Client: My target is acylphosphatase from Bifurcata: MAEGDGLVSVDYEVFGKVQGVFFRKHTQAQGKKLGVVGWVQNTDYGSVRGQIQGPTAKVRQLQEWLKKTGSPKSEIDRAEFRNEKKIARLEHSDFCIVK

My starting design is a 94-residue minibinder: MPDFEILMRIGRRYGDDLEREFRRVERDAERLTRRARRNPRDYQREATRILSRLIDAYERLERRIKRAGARRDARESRRAFQRAGDKIEDFFDF

Modelled complex:
């Protein structure tokens, strides 16, 4: 408990039917609801990628959403997470859609 | 729009109804884009309806392709759908 409430940063990429289905909009909304910061972007290859930063418990909740839920019309094949690390301060001020 | 041409071509293989729906969605999207050129955010409600129709048509195509086991058609139509939807989302600033 005492060690799990620090800030974490993680990069992600989500594969499947995840473009053209409002995935970026829903990811932003979910991130803001959870109180995490970061960004989300469509790739040229049909996936969605970005970064999440925030309290560990909240970051894990968004990770689960990216793995299991997504936007209503999405179909998630898999989500990959990389570069997870503890951070001393947030590096973003909001959860932004990157075009 | 090249991506709609792909959807129509593949759609025709699985039903004239699908080709007609993709053609109609393309025409409606092009008309709305011209009307919204200077103020795309004001047209988000209409754009949502058009994108929903695209999604629904693609889901019908996807089911027919899956039943046929046509893996190449599945991959090609998925990418065309995603690119077409992405362009609509981006233009209307979603």
């Amino acid at each position: 408990m005492a060690e799990g409430d620090g800030l974490v940063s993680v990069d992600y990429e989500v594969f499947g039917k995840v473009q053209g289905v409002f995935f970026r909009k829903h990811t932003q909304a979910q991130g803001k609801k959870l109180g995490v910061v970061g960004w989300v972007q469509n790739t040229d290859y049909g996936s969605v990628r970005g970064q999440i930063q925030g309290p560990t418990a909240k970051v894990r909740q968004l990770q689960e959403w990216l793995k299991k839920t997504g936007s209503p019309k999405s179909e998630i094949d898999r989500a990959e997470f990389r570069n997870e690390k503890k951070i001393a301060r947030l590096e973003h001020s909001d959860f932004c859609i990157v075009k | 729009m090249p991506d709609f041409e792909i959807l129509m071509r593949i759609g025709r293989r699985y039903g004239d109804d699908l080709e007609r729906e993709f053609r109609r969605v393309e025409r409606d999207a092009e008309r709305l884009t011209r009307r919204a050129r200077r103020n795309p955010r004001d047209y988000q409600r209409e754009a949502t309806r058009i994108l929903s129709r695209l999604i629904d048509a693609y889901e019908r195509l996807e089911r027919r392709i899956k039943r046929a086991g046509a893996r190449r058609d599945a991959r090609e139509s998925r990418r065309a759908f995603q690119r077409a939807g992405d362009k609509i989302e981006d233009f209307f600033d979603f």

How does it sit?

Consultant: Its third and fourth helices cover the target loop bearing Val21 and Phe22, with acidic side chains meeting target Lys17, Arg24 and Lys73. Every structure and outcome here is computed, and none is measured.

Client: Binder Glu89 hydrogen-bonds to the backbone of target Gly20 and Phe22 and pairs with target Arg24. If we make p.Glu89Gly, do we lose affinity?

Consultant: Yes, predicted affinity falls sharply, and no reliable binding arrangement emerges. Glycine probably removes an anchor and may also loosen the helix.

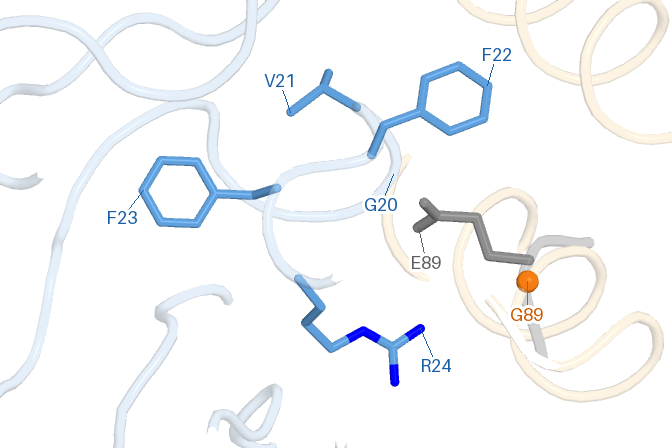
Mutation p.Glu89Gly beside target Gly20 through Arg24, with the old side chain gray, the new orange and the target blue. The close-ups each come from a single predicted structure, whose polar contacts are dashed; a bond that most other predictions lack is treated as absent in the text.

Client: Binder Ser52 has no lasting contact, while Glu59 pairs with target Lys17 and Lys73. Is p.Ser52Leu with p.Glu59Asp bad news?

Consultant: No, good news: predicted binding rises, making this variant the incumbent, our best so far. Leu52 rests against target Lys73, and the shorter Asp59 pairs only with target Lys17. Either mutation could be responsible.

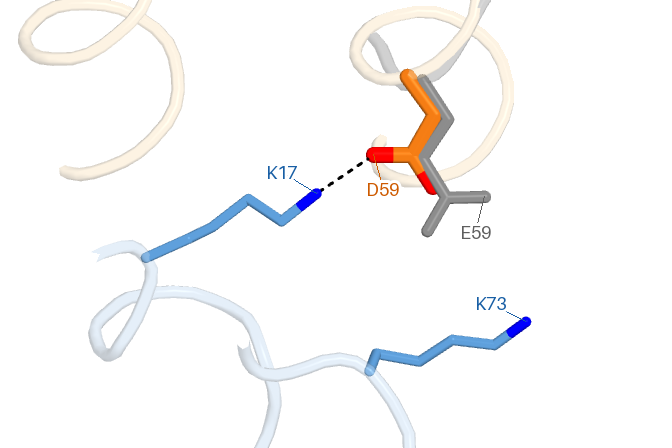
Mutation p.Glu59Asp with target Lys17 and Lys73.

Client: Binder Leu51 touches target Phe22, and binder Arg78 touches target Lys17. Does p.Leu51Tyr with p.Arg78Glu bind better or worse?

Consultant: Far worse in the prediction, with no dependable placement. Tyrosine may be too bulky there, but the charge reversal could also contribute.

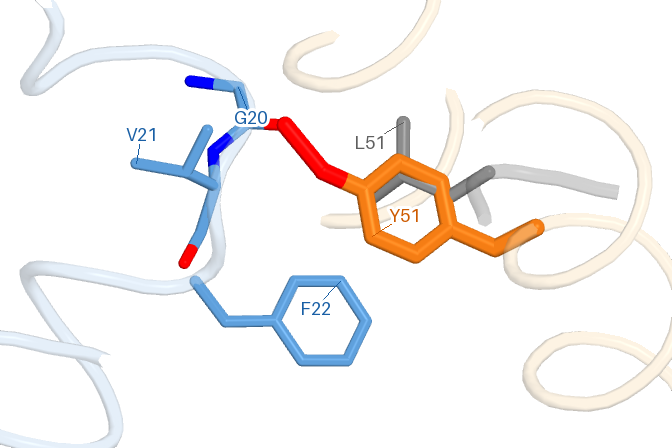
Mutation p.Leu51Tyr with target Gly20, Val21 and Phe22.

Client: Binder Asp86 meets target Arg24 and Asn42, and binder Asp93 pairs with target Lys99. Is p.Asp86Tyr with p.Asp93Trp a downgrade?

Consultant: No, a predicted lateral move, so the incumbent stays. Tyr86 lies against target Arg24 and Asn42, and Trp93 against target Phe22. New packing may offset the lost salt bridges.

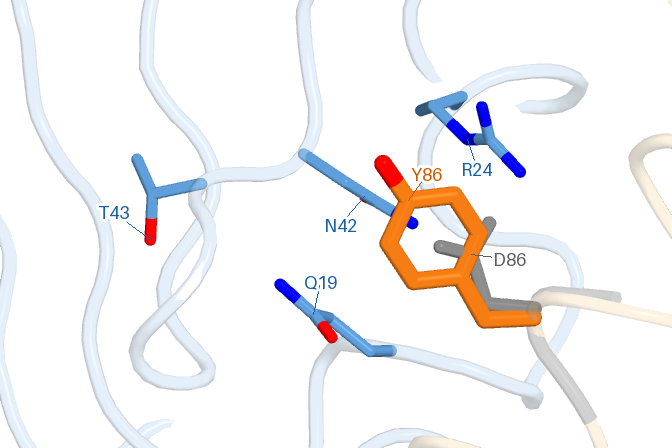
Mutation p.Asp86Tyr with target Arg24 and Asn42.

Client: If we change that same Asp86 alone, with p.Asp86Asn, do we lose affinity?

Consultant: No, we gain predicted affinity, and this becomes the incumbent. Asn86 gives up the salt bridge but hydrogen-bonds to target Gln19, Asn42 and the Gly20 backbone. Unlike aspartate, its amide can donate hydrogen bonds, which probably suits this site.

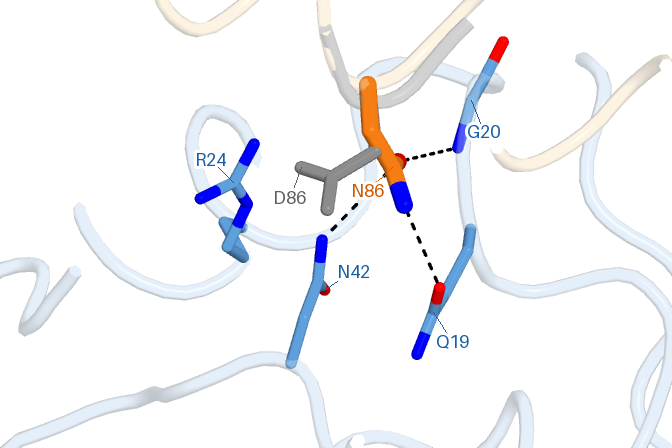
Mutation p.Asp86Asn with target Gln19, Gly20, Arg24 and Asn42.

Client: Binder Leu52 now touches target Phe22 and Lys73, while binder Glu76 has no stable partner. Is p.Leu52Asn with p.Glu76Arg bad news?

Consultant: No, the prediction is neutral, and neither is kept. Asn52 only grazes those residues, but binder Asp56 gains a salt bridge to target Lys73, perhaps compensating.

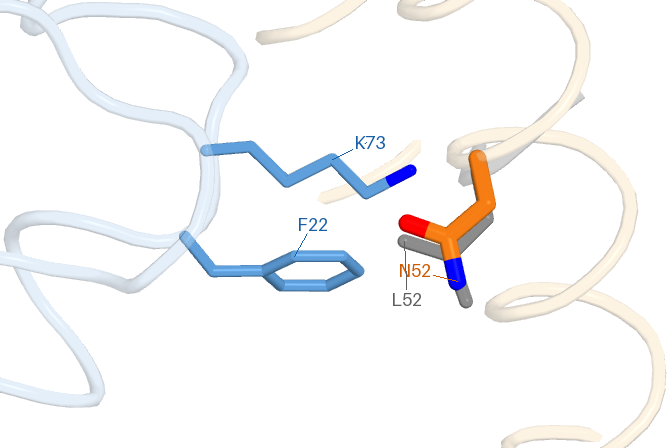
Mutation p.Leu52Asn with target Phe22 and Lys73.

Client: Binder Leu51 and Glu89 both contact target Phe22. Would p.Leu51Glu with p.Glu89Asp bind better or worse?

Consultant: Worse; modelled binding drops steeply. Glu51 still touches target Phe22, but Asp89 hardly reaches the loop. Aspartate may be too short for the backbone bonds, and a charge beside the aromatic ring may add a penalty.

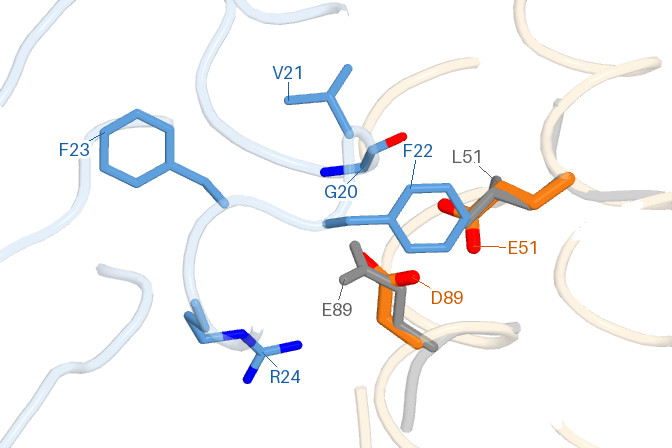
Mutations p.Glu89Asp and p.Leu51Glu with target Gly20 through Arg24.

Client: Binder Thr48 also leans on target Phe22. Should p.Thr48Ser count as a downgrade?

Consultant: No, predicted binding is essentially level, and Thr48 stays. Serine mostly loses that contact, suggesting threonine's methyl group adds little.

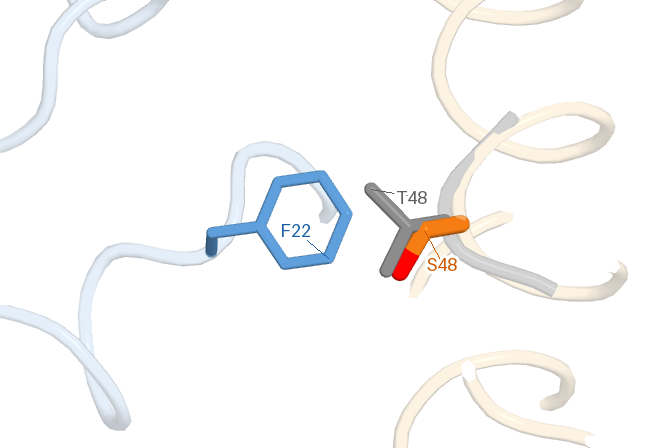
Mutation p.Thr48Ser with target Phe22.

Client: Binder Leu52 sits against target Phe22 and Lys73, and binder Ala70, in a loop, has no regular contact. Does p.Leu52Asn with p.Ala70Ser cost affinity?

Consultant: No, predicted affinity is kept, as is the incumbent. Ser70 finds no partner, and again Asn52 loses packing while binder Asp56 pairs with target Lys73. Leucine seems dispensable here.

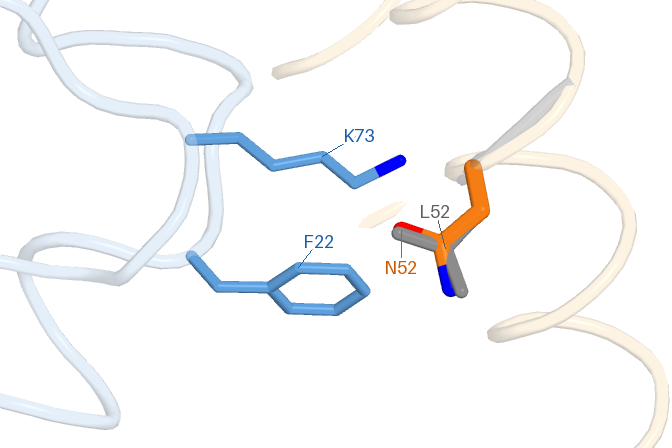
Mutation p.Leu52Asn beside target Phe22 and Lys73.

Client: Binder Gln82 touches target Gln19, and binder Glu89 holds the target loop's backbone. Frankly, is p.Gln82Tyr with p.Glu89Val bad news?

Consultant: Yes, predicted binding suffers badly, leaving no trustworthy pose. Valine cannot make glutamate's side-chain hydrogen bonds, a likely cause, though the bulky tyrosine may share the blame.

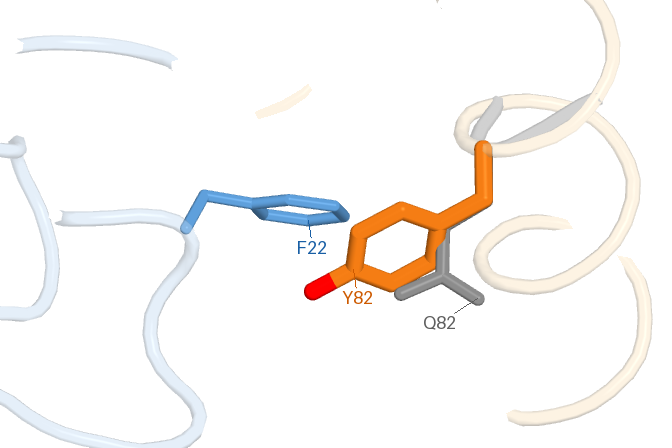
Mutation p.Gln82Tyr with target Phe22, the old binder overlaid on the new pose.

Client: I'm considering p.Glu89Gln alone, where glutamate bonds to target Gly20 and Phe22. Better or worse?

Consultant: Worse; predicted binding drops. Gln89 still touches both but bonds only to target Gly20, and some third-helix packing slips. Since glutamine has similar reach, the loop's backbone probably prefers a charged acceptor.

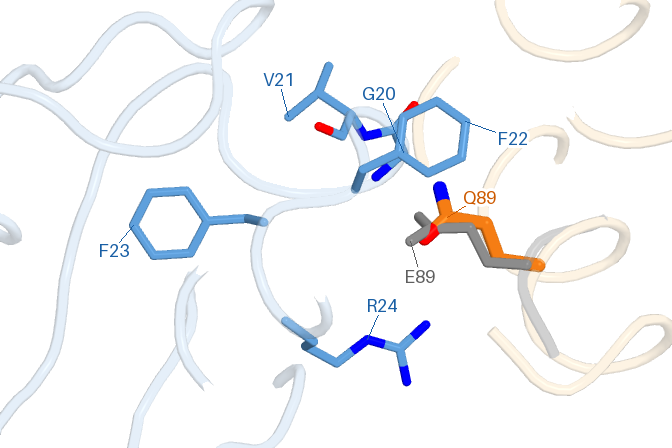
Mutation p.Glu89Gln with target Gly20 through Arg24.

Client: Binder Asp3 has no lasting contact, and the terminal Phe94 rests on target Phe22. Is p.Asp3Glu with p.Phe94Leu a downgrade?

Consultant: No, a predicted upgrade, and the new incumbent. Glu3 stays unengaged, while Leu94 still touches target Phe22. Binder Glu89 regains target Arg24, and binder Asp93 switches from target Lys99 to Lys25. The smaller leucine may let the tail settle, though its effect isn't isolated.

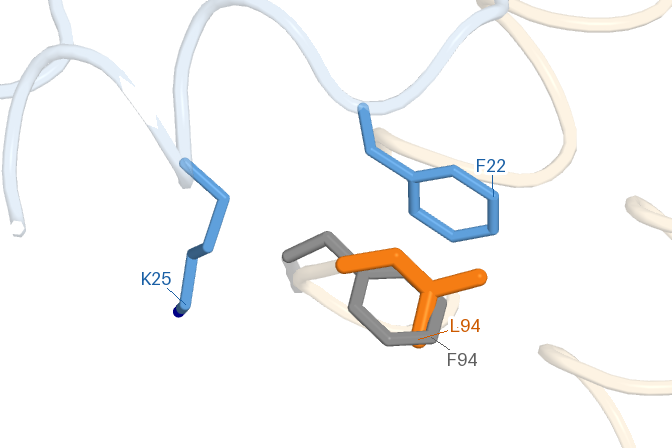
Mutation p.Phe94Leu with target Phe22 and Lys25.

Client: Binder Asp90 pairs with target Arg24, and its backbone bonds to target Lys99. If we make p.Asp90Trp, do we lose affinity?

Consultant: Yes, computed affinity falls. Trp90 keeps the backbone bond and lies against target Lys99, but the salt bridge goes, as do binder Asn86's bonds to target Gln19 and Gly20. The ring probably disturbs this polar network.

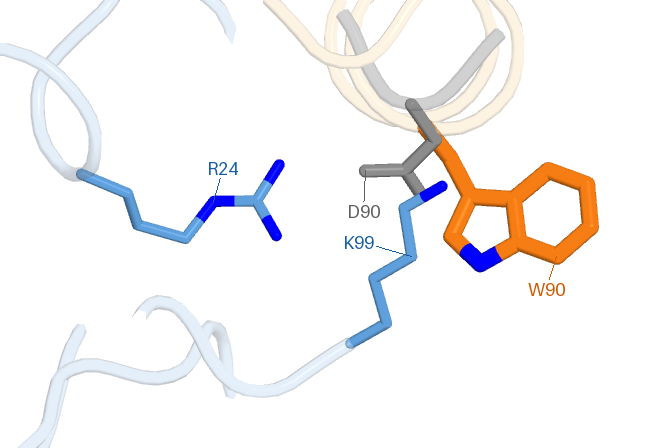
Mutation p.Asp90Trp with target Arg24 and Lys99.

Client: Binder Arg27 and Thr33, on the second helix, don't engage the target. Is p.Arg27Glu with p.Thr33Val bad news?

Consultant: No, it's neutral for predicted binding, and neither is kept. The replacements don't engage it either, which likely explains why.

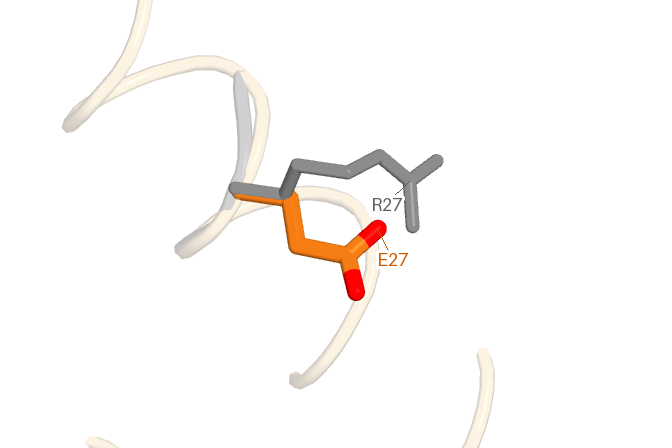
Mutation p.Arg27Glu, with no target residue near enough to draw.

Client: Binder Arg20 has no target partner, while Asp93 holds target Lys25 through its backbone and its charge. Is p.Arg20Asp with p.Asp93Gly better or worse?

Consultant: Neither; predicted binding is about the same, so the incumbent stands. Asp20 stays unengaged and Gly93 keeps the backbone bond, suggesting that salt bridge matters little.

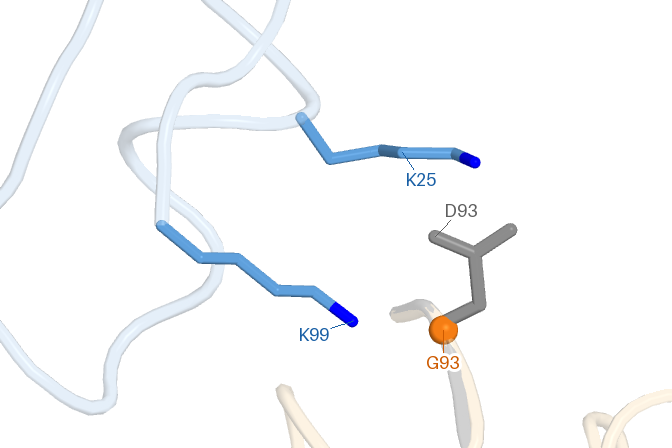
Mutation p.Asp93Gly with target Lys25 and Lys99.

Client: Binder Asp59 pairs with target Lys17, and binder Leu94 touches target Phe22. Is p.Asp59Glu with p.Leu94Tyr a downgrade?

Consultant: Yes, a predicted downgrade. Both keep their partners, but binder Ile55 loses target Phe22, binder Glu89 loses target Arg24, and binder Asp90 loses target Lys99. Either larger side chain may shift the fit.

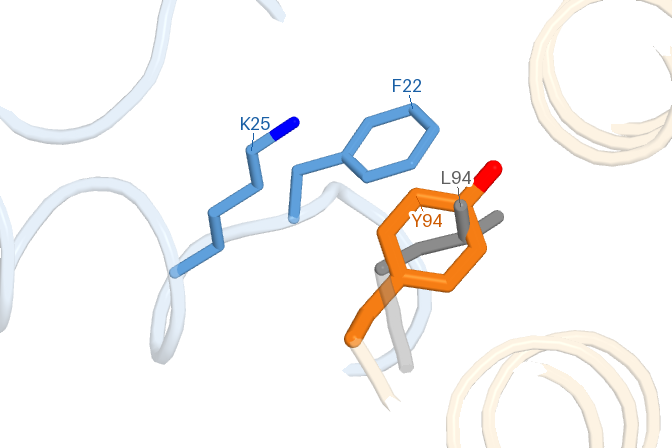
Mutation p.Leu94Tyr with target Phe22 and Lys25.

Client: With binder Gln82 on target Gln19 and binder Leu94 on target Phe22, does p.Gln82His with p.Leu94Gln lose affinity?

Consultant: Yes, predicted affinity falls a long way. His82 touches target Gln19 and Gly46, but Gln94 leaves target Phe22, and backbone bonds to target Lys25 and Lys99 vanish. A polar end may release the tail, although histidine could contribute.

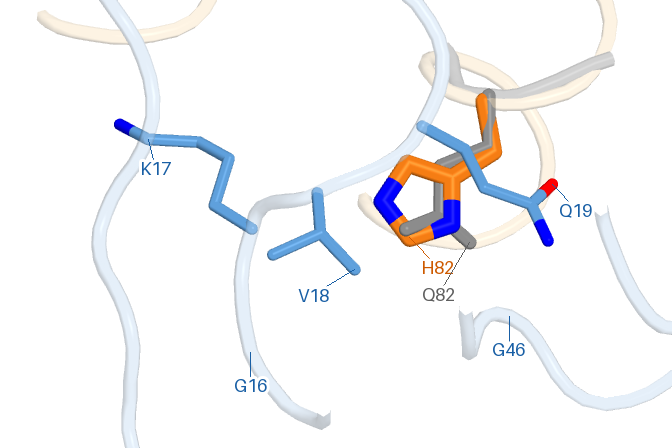
Mutation p.Gln82His with target Gly16 through Gln19 and Gly46.

Client: Which design comes out best?

Consultant: The one carrying p.Asp3Glu, p.Ser52Leu, p.Glu59Asp, p.Asp86Asn and p.Phe94Leu, predicted to bind far better than the start: MPEFEILMRIGRRYGDDLEREFRRVERDAERLTRRARRNPRDYQREATRILLRLIDAYDRLERRIKRAGARRDARESRRAFQRAGNKIEDFFDL

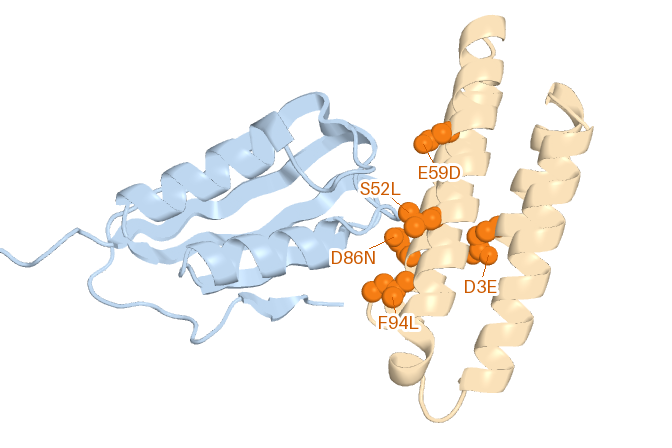
The final complex, target pale blue and binder pale orange, with side chains changed from the start as orange spheres.

Client: What does this target want from a binder?

Consultant: The predictions favor a polar core on the fourth helix. Binder Glu89 offers length and charge to the target loop's backbone, Asn86 offers an amide to target Gln19, Gly20 and Asn42, and binder Asp90 pairs with target Arg24. Single mutations support each choice.

They also favor aliphatic side chains around target Val21 and Phe22, from binder Leu51, Ile55 and Leu94, and acids at binder positions 59 and 62 facing target Lys17. That evidence is softer, resting on paired mutations or contacts alone. Binder positions 48, 52 and 93 look tolerant.

The changes to avoid are shortening or neutralizing binder Glu89, putting a bulky ring at 90 and, less certainly, placing rings at 82 or polar or aromatic side chains at 51 and 94.